User: The target is a DUF2007 domain-containing protein from Pseudomonadota.

Target sequence: MRVVLTSNNLVQLSFLTALLADAGIEAIVLDTHTSIAEGSAGAIPRRLMVESDDFDRACAVLRDAGEL

Starting minibinder: SAQEAFSELLRITRKLLRELKAAGIPSYAKLILIVQQIIDMIEYYKKDPIESPRTIEMFIEFMRNYLAEVQEKAKELKAAHNQ

Backbone model:
């Protein structure tokens, strides 16, 4: 699995997961296990990850959406 | 048009934020955070527009569905609060 994006915006991560799924790319979201820090305006980013074989396609999809 | 849809979404979402804050229901705290994140995302794409018309349509549909889910959750939490 490789990281294609880090974000503290859960809605953005949900949308990008759906966008990647529409392109046939499976993605998962990982966080750093510290929910206490989320009260500080999302100081702890979450990672949007894809399989290594999907990495280049995923970057292209996200670039077209203006994320990369 | 996409700009009209973005403006409508923003108006609806800001109204929802005001309503959630005014209700004084403690269990709304997480929904208020989520609604603030929705506003941030709509404002981001208004400033840095998505190039693909298909992706714009997906974004608008996604936001409408997400807002509907938030509104349904707010109804559930309000009902639980009023018991």
């Amino acid at each position: 699995m490789r990281v294609v994006l880090t974000s503290n915006n859960l809605v953005q991560l949900s949308f990008l997961t759906a966008l990647l799924a529409d392109a046939g790319i499976e993605a998962i979201v990982l966080d750093t296990h510290t929910s206490i820090a989320e009260g500080s305006a999302g100081a702890i980013p979450r990672r949007l990850m894809v399989e290594s074989d999907d990495f280049d396609r995923a970057c292209a999809v996200l670039r077209d959406a203006g994320e990369l | 048009s996409a700009q009209e849809a973005f403006s409508e979404l923003l108006r609806i979402t800001r109204k929802l934020l005001r309503e959630l804050k005014a209700a004084g229901i403690p269990s709304y705290a997480k929904l208020i955070l989520i609604v603030q994140q929705i506003i941030d995302m709509i404002e981001y794409y208004k400033k840095d527009p998505i190039e693909s018309p298909r992706t714009i349509e997906m974004f608008i549909e996604f936001m409408r569905n997400y807002l509907a889910e938030v509104q349904e959750k707010a109804k559930e939490l309000k009902a639980a609060h009023n018991q």

All structures and effects on binding discussed here are computed, not measured.

What does the replacement I38L do to the binder?

Reply: I38, in the binder's second helix, rests against the target's V11. The mutant ranks about level with the start, which remains the parent sequence. Leucine keeps the V11 contact, so either aliphatic shape seems to serve. Nearby, binder F62 takes over from M63 in touching V11, and binder Q37 loses its hydrogen bond to the target's L10 backbone.

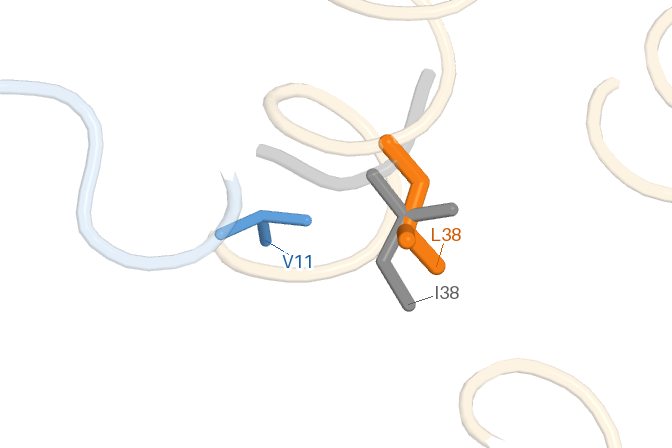
I38L beside target V11, with the old side chain in gray, the new one in orange and target residues in blue. Throughout, dashed lines are the polar contacts of just the one model drawn; only those that persist from model to model count as bonds in the text.

User: What about Y44R?

Reply: Y44, also in helix 2, hydrogen-bonds to the backbone of target G66. The replacement is computed to be favorable and enters the parent sequence. R44 forms a salt bridge with E67 in a target loop, and binder Y45 now leans on that glutamate too. Pairing opposite charges probably offers more here than the old backbone bond.

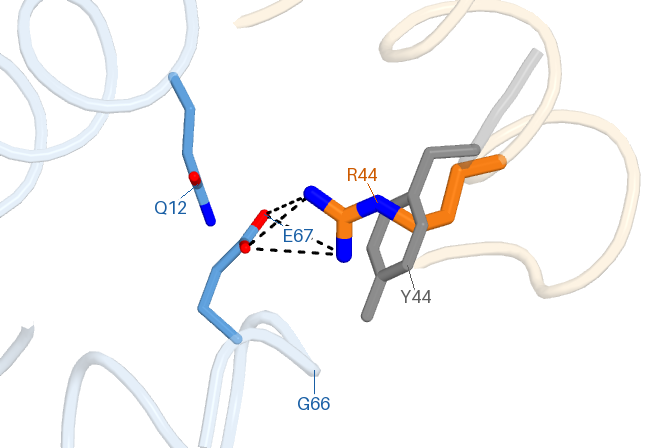
Y44R with target Q12, G66 and E67.

User: How does M58L fare?

Reply: M58, in the binder's third helix, lies against L19 and D22 on a target helix. This mutant ranks far lower, so methionine stays. No reliable bound arrangement is predicted, which leaves no new contacts to interpret. Leucine is similarly hydrophobic, but its forked end may fit poorly where the flexible methionine can adapt.

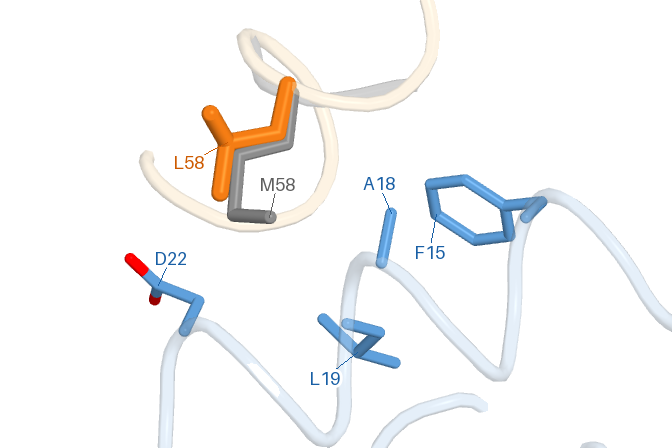
M58L overlaid on the earlier design's pose, with target F15, A18, L19 and D22.

User: And Q37K?

Reply: Q37, in binder helix 2, hydrogen-bonds to the backbone of target N8 and L10 and touches N9 and V11. The mutant underperforms badly in silico and is set aside. Its placement on the target is uncertain, so any reason is tentative, but a positive charge may be costly against a patch with no acidic partner.

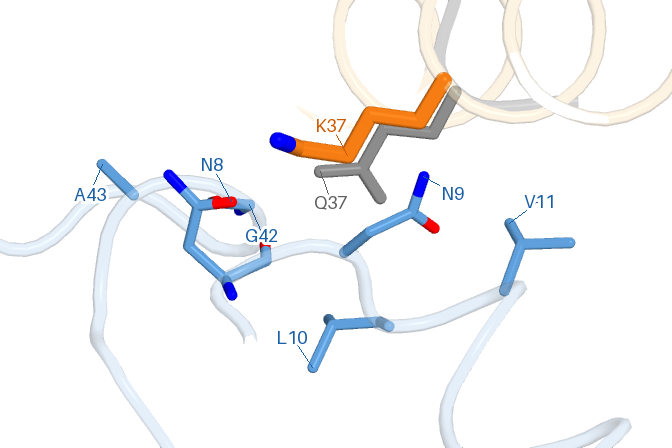
Q37K superimposed on the earlier design's pose, near target N8, N9, L10 and V11.

User: What happens with M58V?

Reply: The parent sequence still has M58 against target L19 and D22. Valine ranks far higher and is carried forward. It touches the same residues, while binder Q37 loses its backbone hydrogen bonds to target N8 and L10, and binder F62 leaves target A18. These contacts do not explain the gain. Given the leucine result, a shorter side chain may simply let the helices sit together more comfortably.

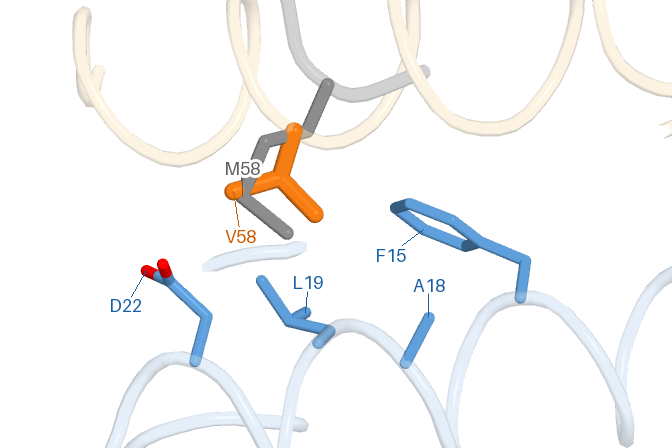
M58V facing target F15, A18, L19 and D22.

User: What does T55I change?

Reply: T55, in binder helix 3, contacts target L19. The mutant outperforms the parent sequence in silico and takes its place. I55 keeps L19 and also reaches target D64 and A65, while binder I50 comes against A65. Exchanging a small polar side chain for a larger nonpolar one likely fills the space between the target's helices better.

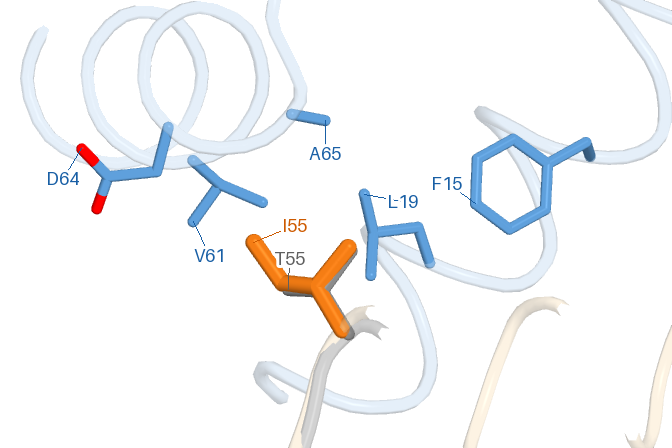
T55I among target F15, L19, V61, D64 and A65.

User: How about R54F?

Reply: R54, in binder helix 3, makes a salt bridge with target D22. The replacement is computed to be strongly unfavorable, and arginine is retained. Phenylalanine only grazes D22, and a regained contact between binder F62 and target A18 does not compensate. The likely cause is the lost charge pair, since a nonpolar ring is a poor partner for a carboxylate.

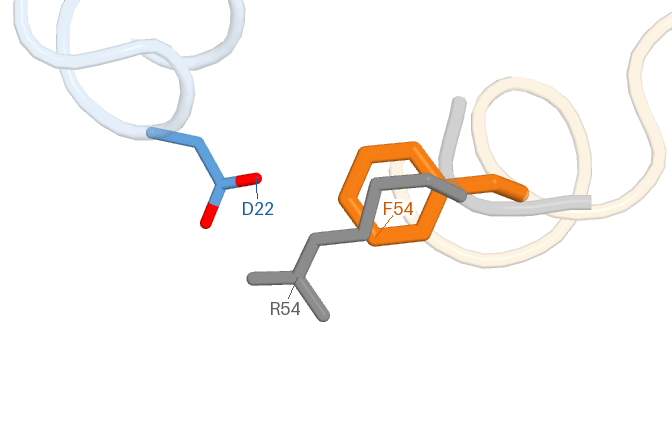
R54F next to target D22.

User: Where does V58Y rank?

Reply: Binder V58 sits against target L19 and D22. The mutant ranks lower, so valine stays. Tyrosine extends the contact to target F15 and A18 and hydrogen-bonds to the A18 backbone. Binder Q37 recovers its bonds to target N8 and L10, but binder M41 loses target F15. The bulky ring may shift how the binder sits, and a longer list of contacts need not mean a better fit.

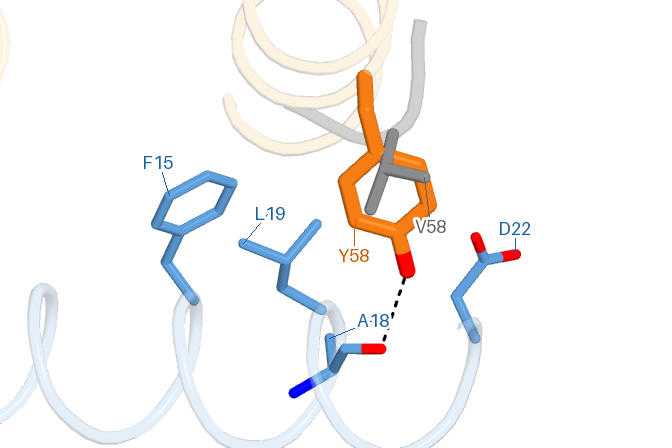
V58Y with target F15, A18, L19 and D22.

User: What is predicted for I34L?

Reply: I34, in binder helix 2, only brushes target V11. The replacement is computed to be neutral and is not adopted. Leucine meets V11 more fully, and binder Y66 gains contact with target S14, but these additions at the edge of the interface appear to count for little.

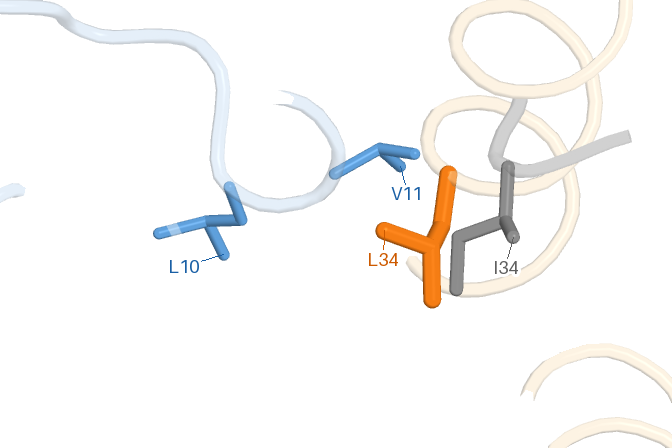
I34L near target L10 and V11.

User: And I34V?

Reply: The starting point is again I34, with its glancing contact to target V11. The ranking hardly moves, and the parent sequence is unchanged. Valine skims target L10 and V11. With isoleucine, leucine and valine all comparable, this position probably contributes little to predicted binding.

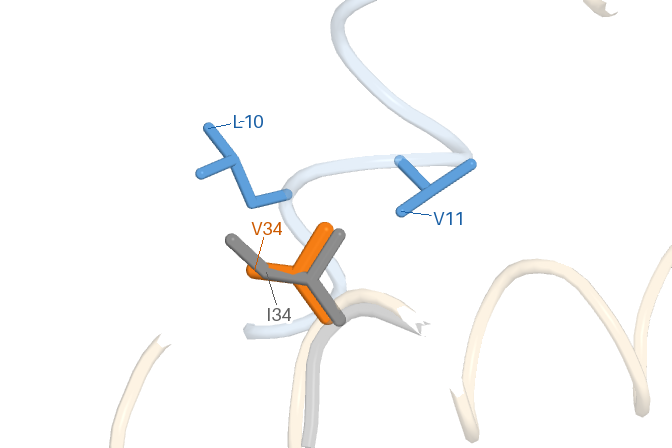
I34V near target L10 and V11.

User: What does Y45V do?

Reply: Y45, in binder helix 2, lies against target F15 and E67 and hydrogen-bonds to E67 and the A65 backbone. The mutant ranks far below the parent sequence and is dropped. The prediction gives no trustworthy complex to inspect. Valine has neither the ring's reach nor its hydroxyl, so it presumably gives up both the nonpolar contact and the hydrogen bonds.

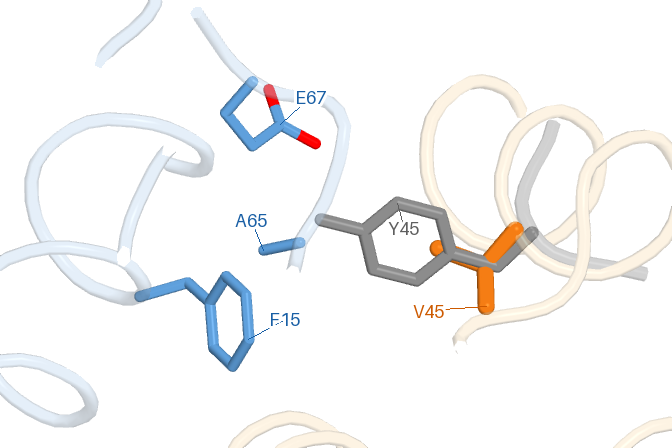
Y45V placed on the earlier design's pose, with target F15, A65 and E67.

User: How does I50P compare?

Reply: I50, in the loop between binder helices 2 and 3, touches target A65. Proline ranks higher and becomes part of the parent sequence. It also touches A65, so the contacts alone offer no explanation. Proline restricts the backbone and may steady the loop in a shape that suits the target.

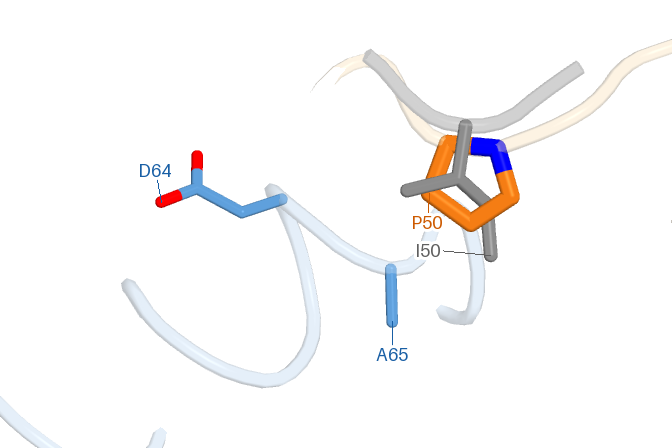
I50P beside target D64 and A65.

User: What about Y45N?

Reply: Binder Y45 still spans target F15 and E67, with hydrogen bonds to E67 and the A65 backbone. In silico, this mutant underperforms by a wide margin, and tyrosine is kept. Asparagine makes only faint contact with A65, although binder M41 picks up target V11. Taken with valine, this suggests that a short side chain cannot bridge the gap, whether polar or not.

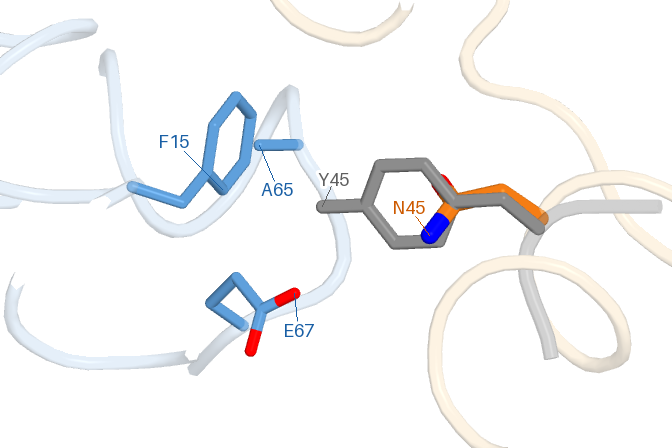
Y45N with target F15, A65 and E67.

User: What is the effect of R44K?

Reply: Binder R44 is paired with target E67 in a salt bridge. The two sequences rank about equally, and arginine remains. Lysine forms the same bridge, which suggests that a positive charge on a long side chain matters more than the particular group carrying it.

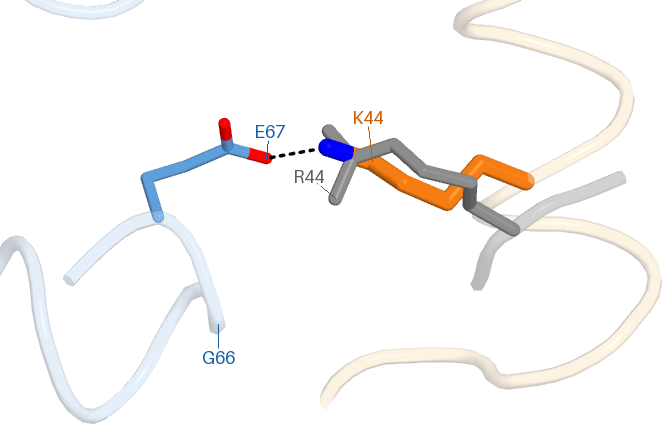
R44K alongside target G66 and E67.

User: How does F62H turn out?

Reply: F62, in binder helix 3, covers target S14 and F15. The mutant performs on a par with the parent sequence in silico and is not carried forward. Histidine keeps those contacts, adds target A18, and hydrogen-bonds to the S14 side chain and the backbone of S14 and F15. Binder M63 also reaches target V11 and F15. The new bonds may just repay the cost of taking a polar ring out of water.

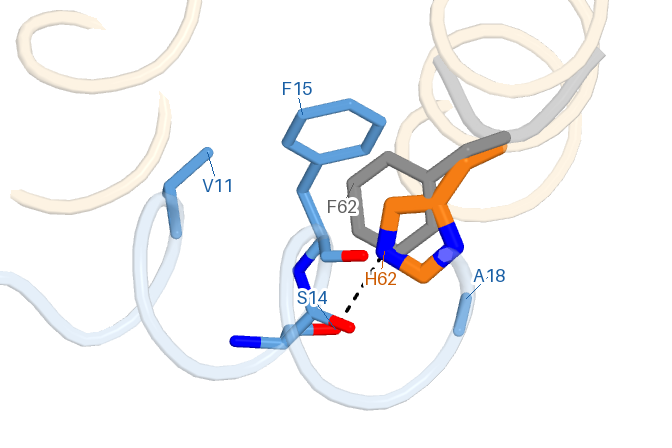
F62H with target V11, S14, F15 and A18.

User: And F62I?

Reply: The parent sequence has the F62 ring against target S14 and F15. Isoleucine is computed to be highly unfavorable, so phenylalanine stays. I62 touches target F15 and A18 but loses S14, while binder M41 and M63 gain target V11. Since histidine is tolerated, this stretch of target helix seems to prefer a flat ring to a branched aliphatic group.

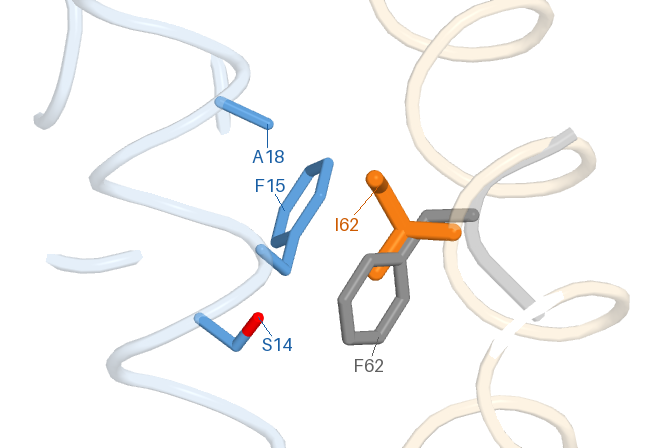
F62I with the old binder overlaid on the new pose, beside target S14, F15 and A18.

User: What happens with I38M?

Reply: Binder I38 leans on target V11. The computed effect is negligible, leaving the parent sequence as it is. Methionine makes the same contact, as leucine does in the earlier mutant, so the site appears to accept nonpolar side chains of similar size regardless of branching.

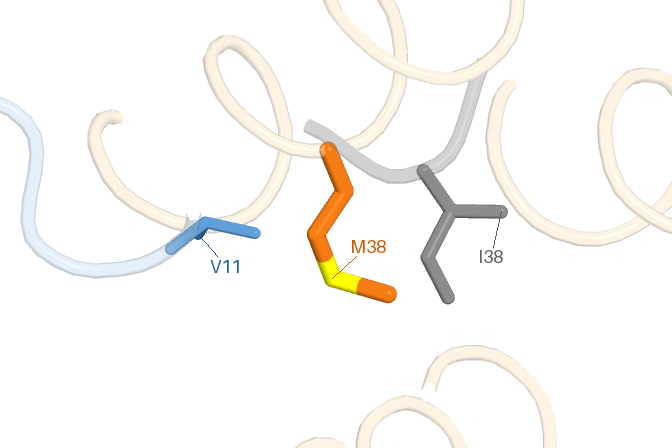
I38M next to target V11.

User: What about Q37W?

Reply: In the current parent sequence, Q37 touches target N9 and V11 without its original hydrogen bonds. Tryptophan ranks about the same and is not taken up. It spreads across target N8, N9, L10 and V11, and binder M41 gains V11. There is evidently room for bulk, which points to charge rather than size as the likely problem with lysine.

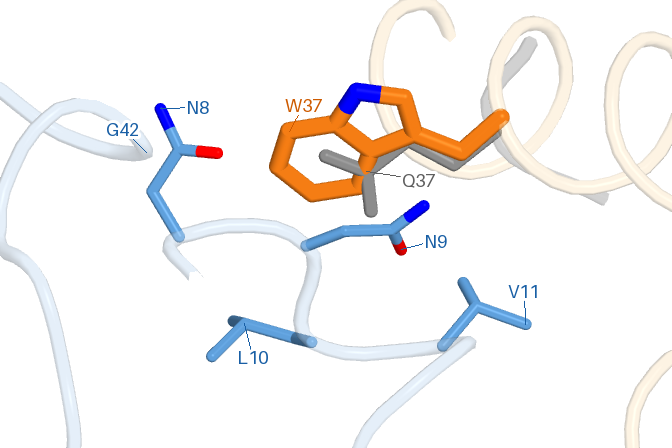
Q37W near target N8, N9, L10 and V11.

User: Which design comes out best overall, and what does this target want from a binder?

Reply: The best design carries Y44R+I50P+T55I+M58V. It ranks far higher than the start, and its interface is predicted with confidence.

Its sequence is: SAQEAFSELLRITRKLLRELKAAGIPSYAKLILIVQQIIDMIERYKKDPPESPRIIEVFIEFMRNYLAEVQEKAKELKAAHNQ

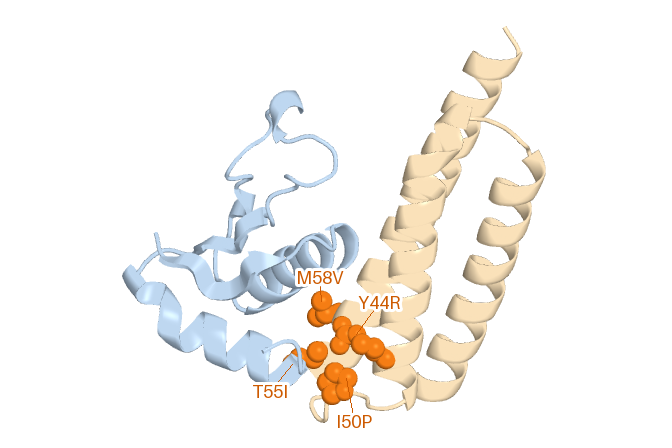
The whole final complex, with the target in pale blue, the binder in pale orange and the side chains that differ from the start as orange spheres.

The predictions favor a nonpolar face over the target's V11, F15 and L19, flanked by positive charges. Binder R54 pairs with target D22, and arginine or lysine at binder position 44 pairs with target E67. Around target F15, they favor tyrosine at 45, which also hydrogen-bonds to target A65 and E67, and a flat ring at 62, either phenylalanine or histidine. Binder M41 and F59 also contact F15, and Y66 contacts V11, though no replacement tests these positions.

Against target L19, the preferred binder residues are a compact valine at 58 and isoleucine at 55, with proline at loop position 50 beside target A65. The side facing target V11 is more permissive: binder positions 34 and 38 accept several nonpolar side chains, and 37 accepts glutamine or tryptophan.

The predictions argue against trading the charge at 54 for a nonpolar ring, shortening 45, or placing isoleucine at 62, lysine at 37, or leucine or tyrosine at 58. They appear to reward matching shape and charge more than simply adding contacts.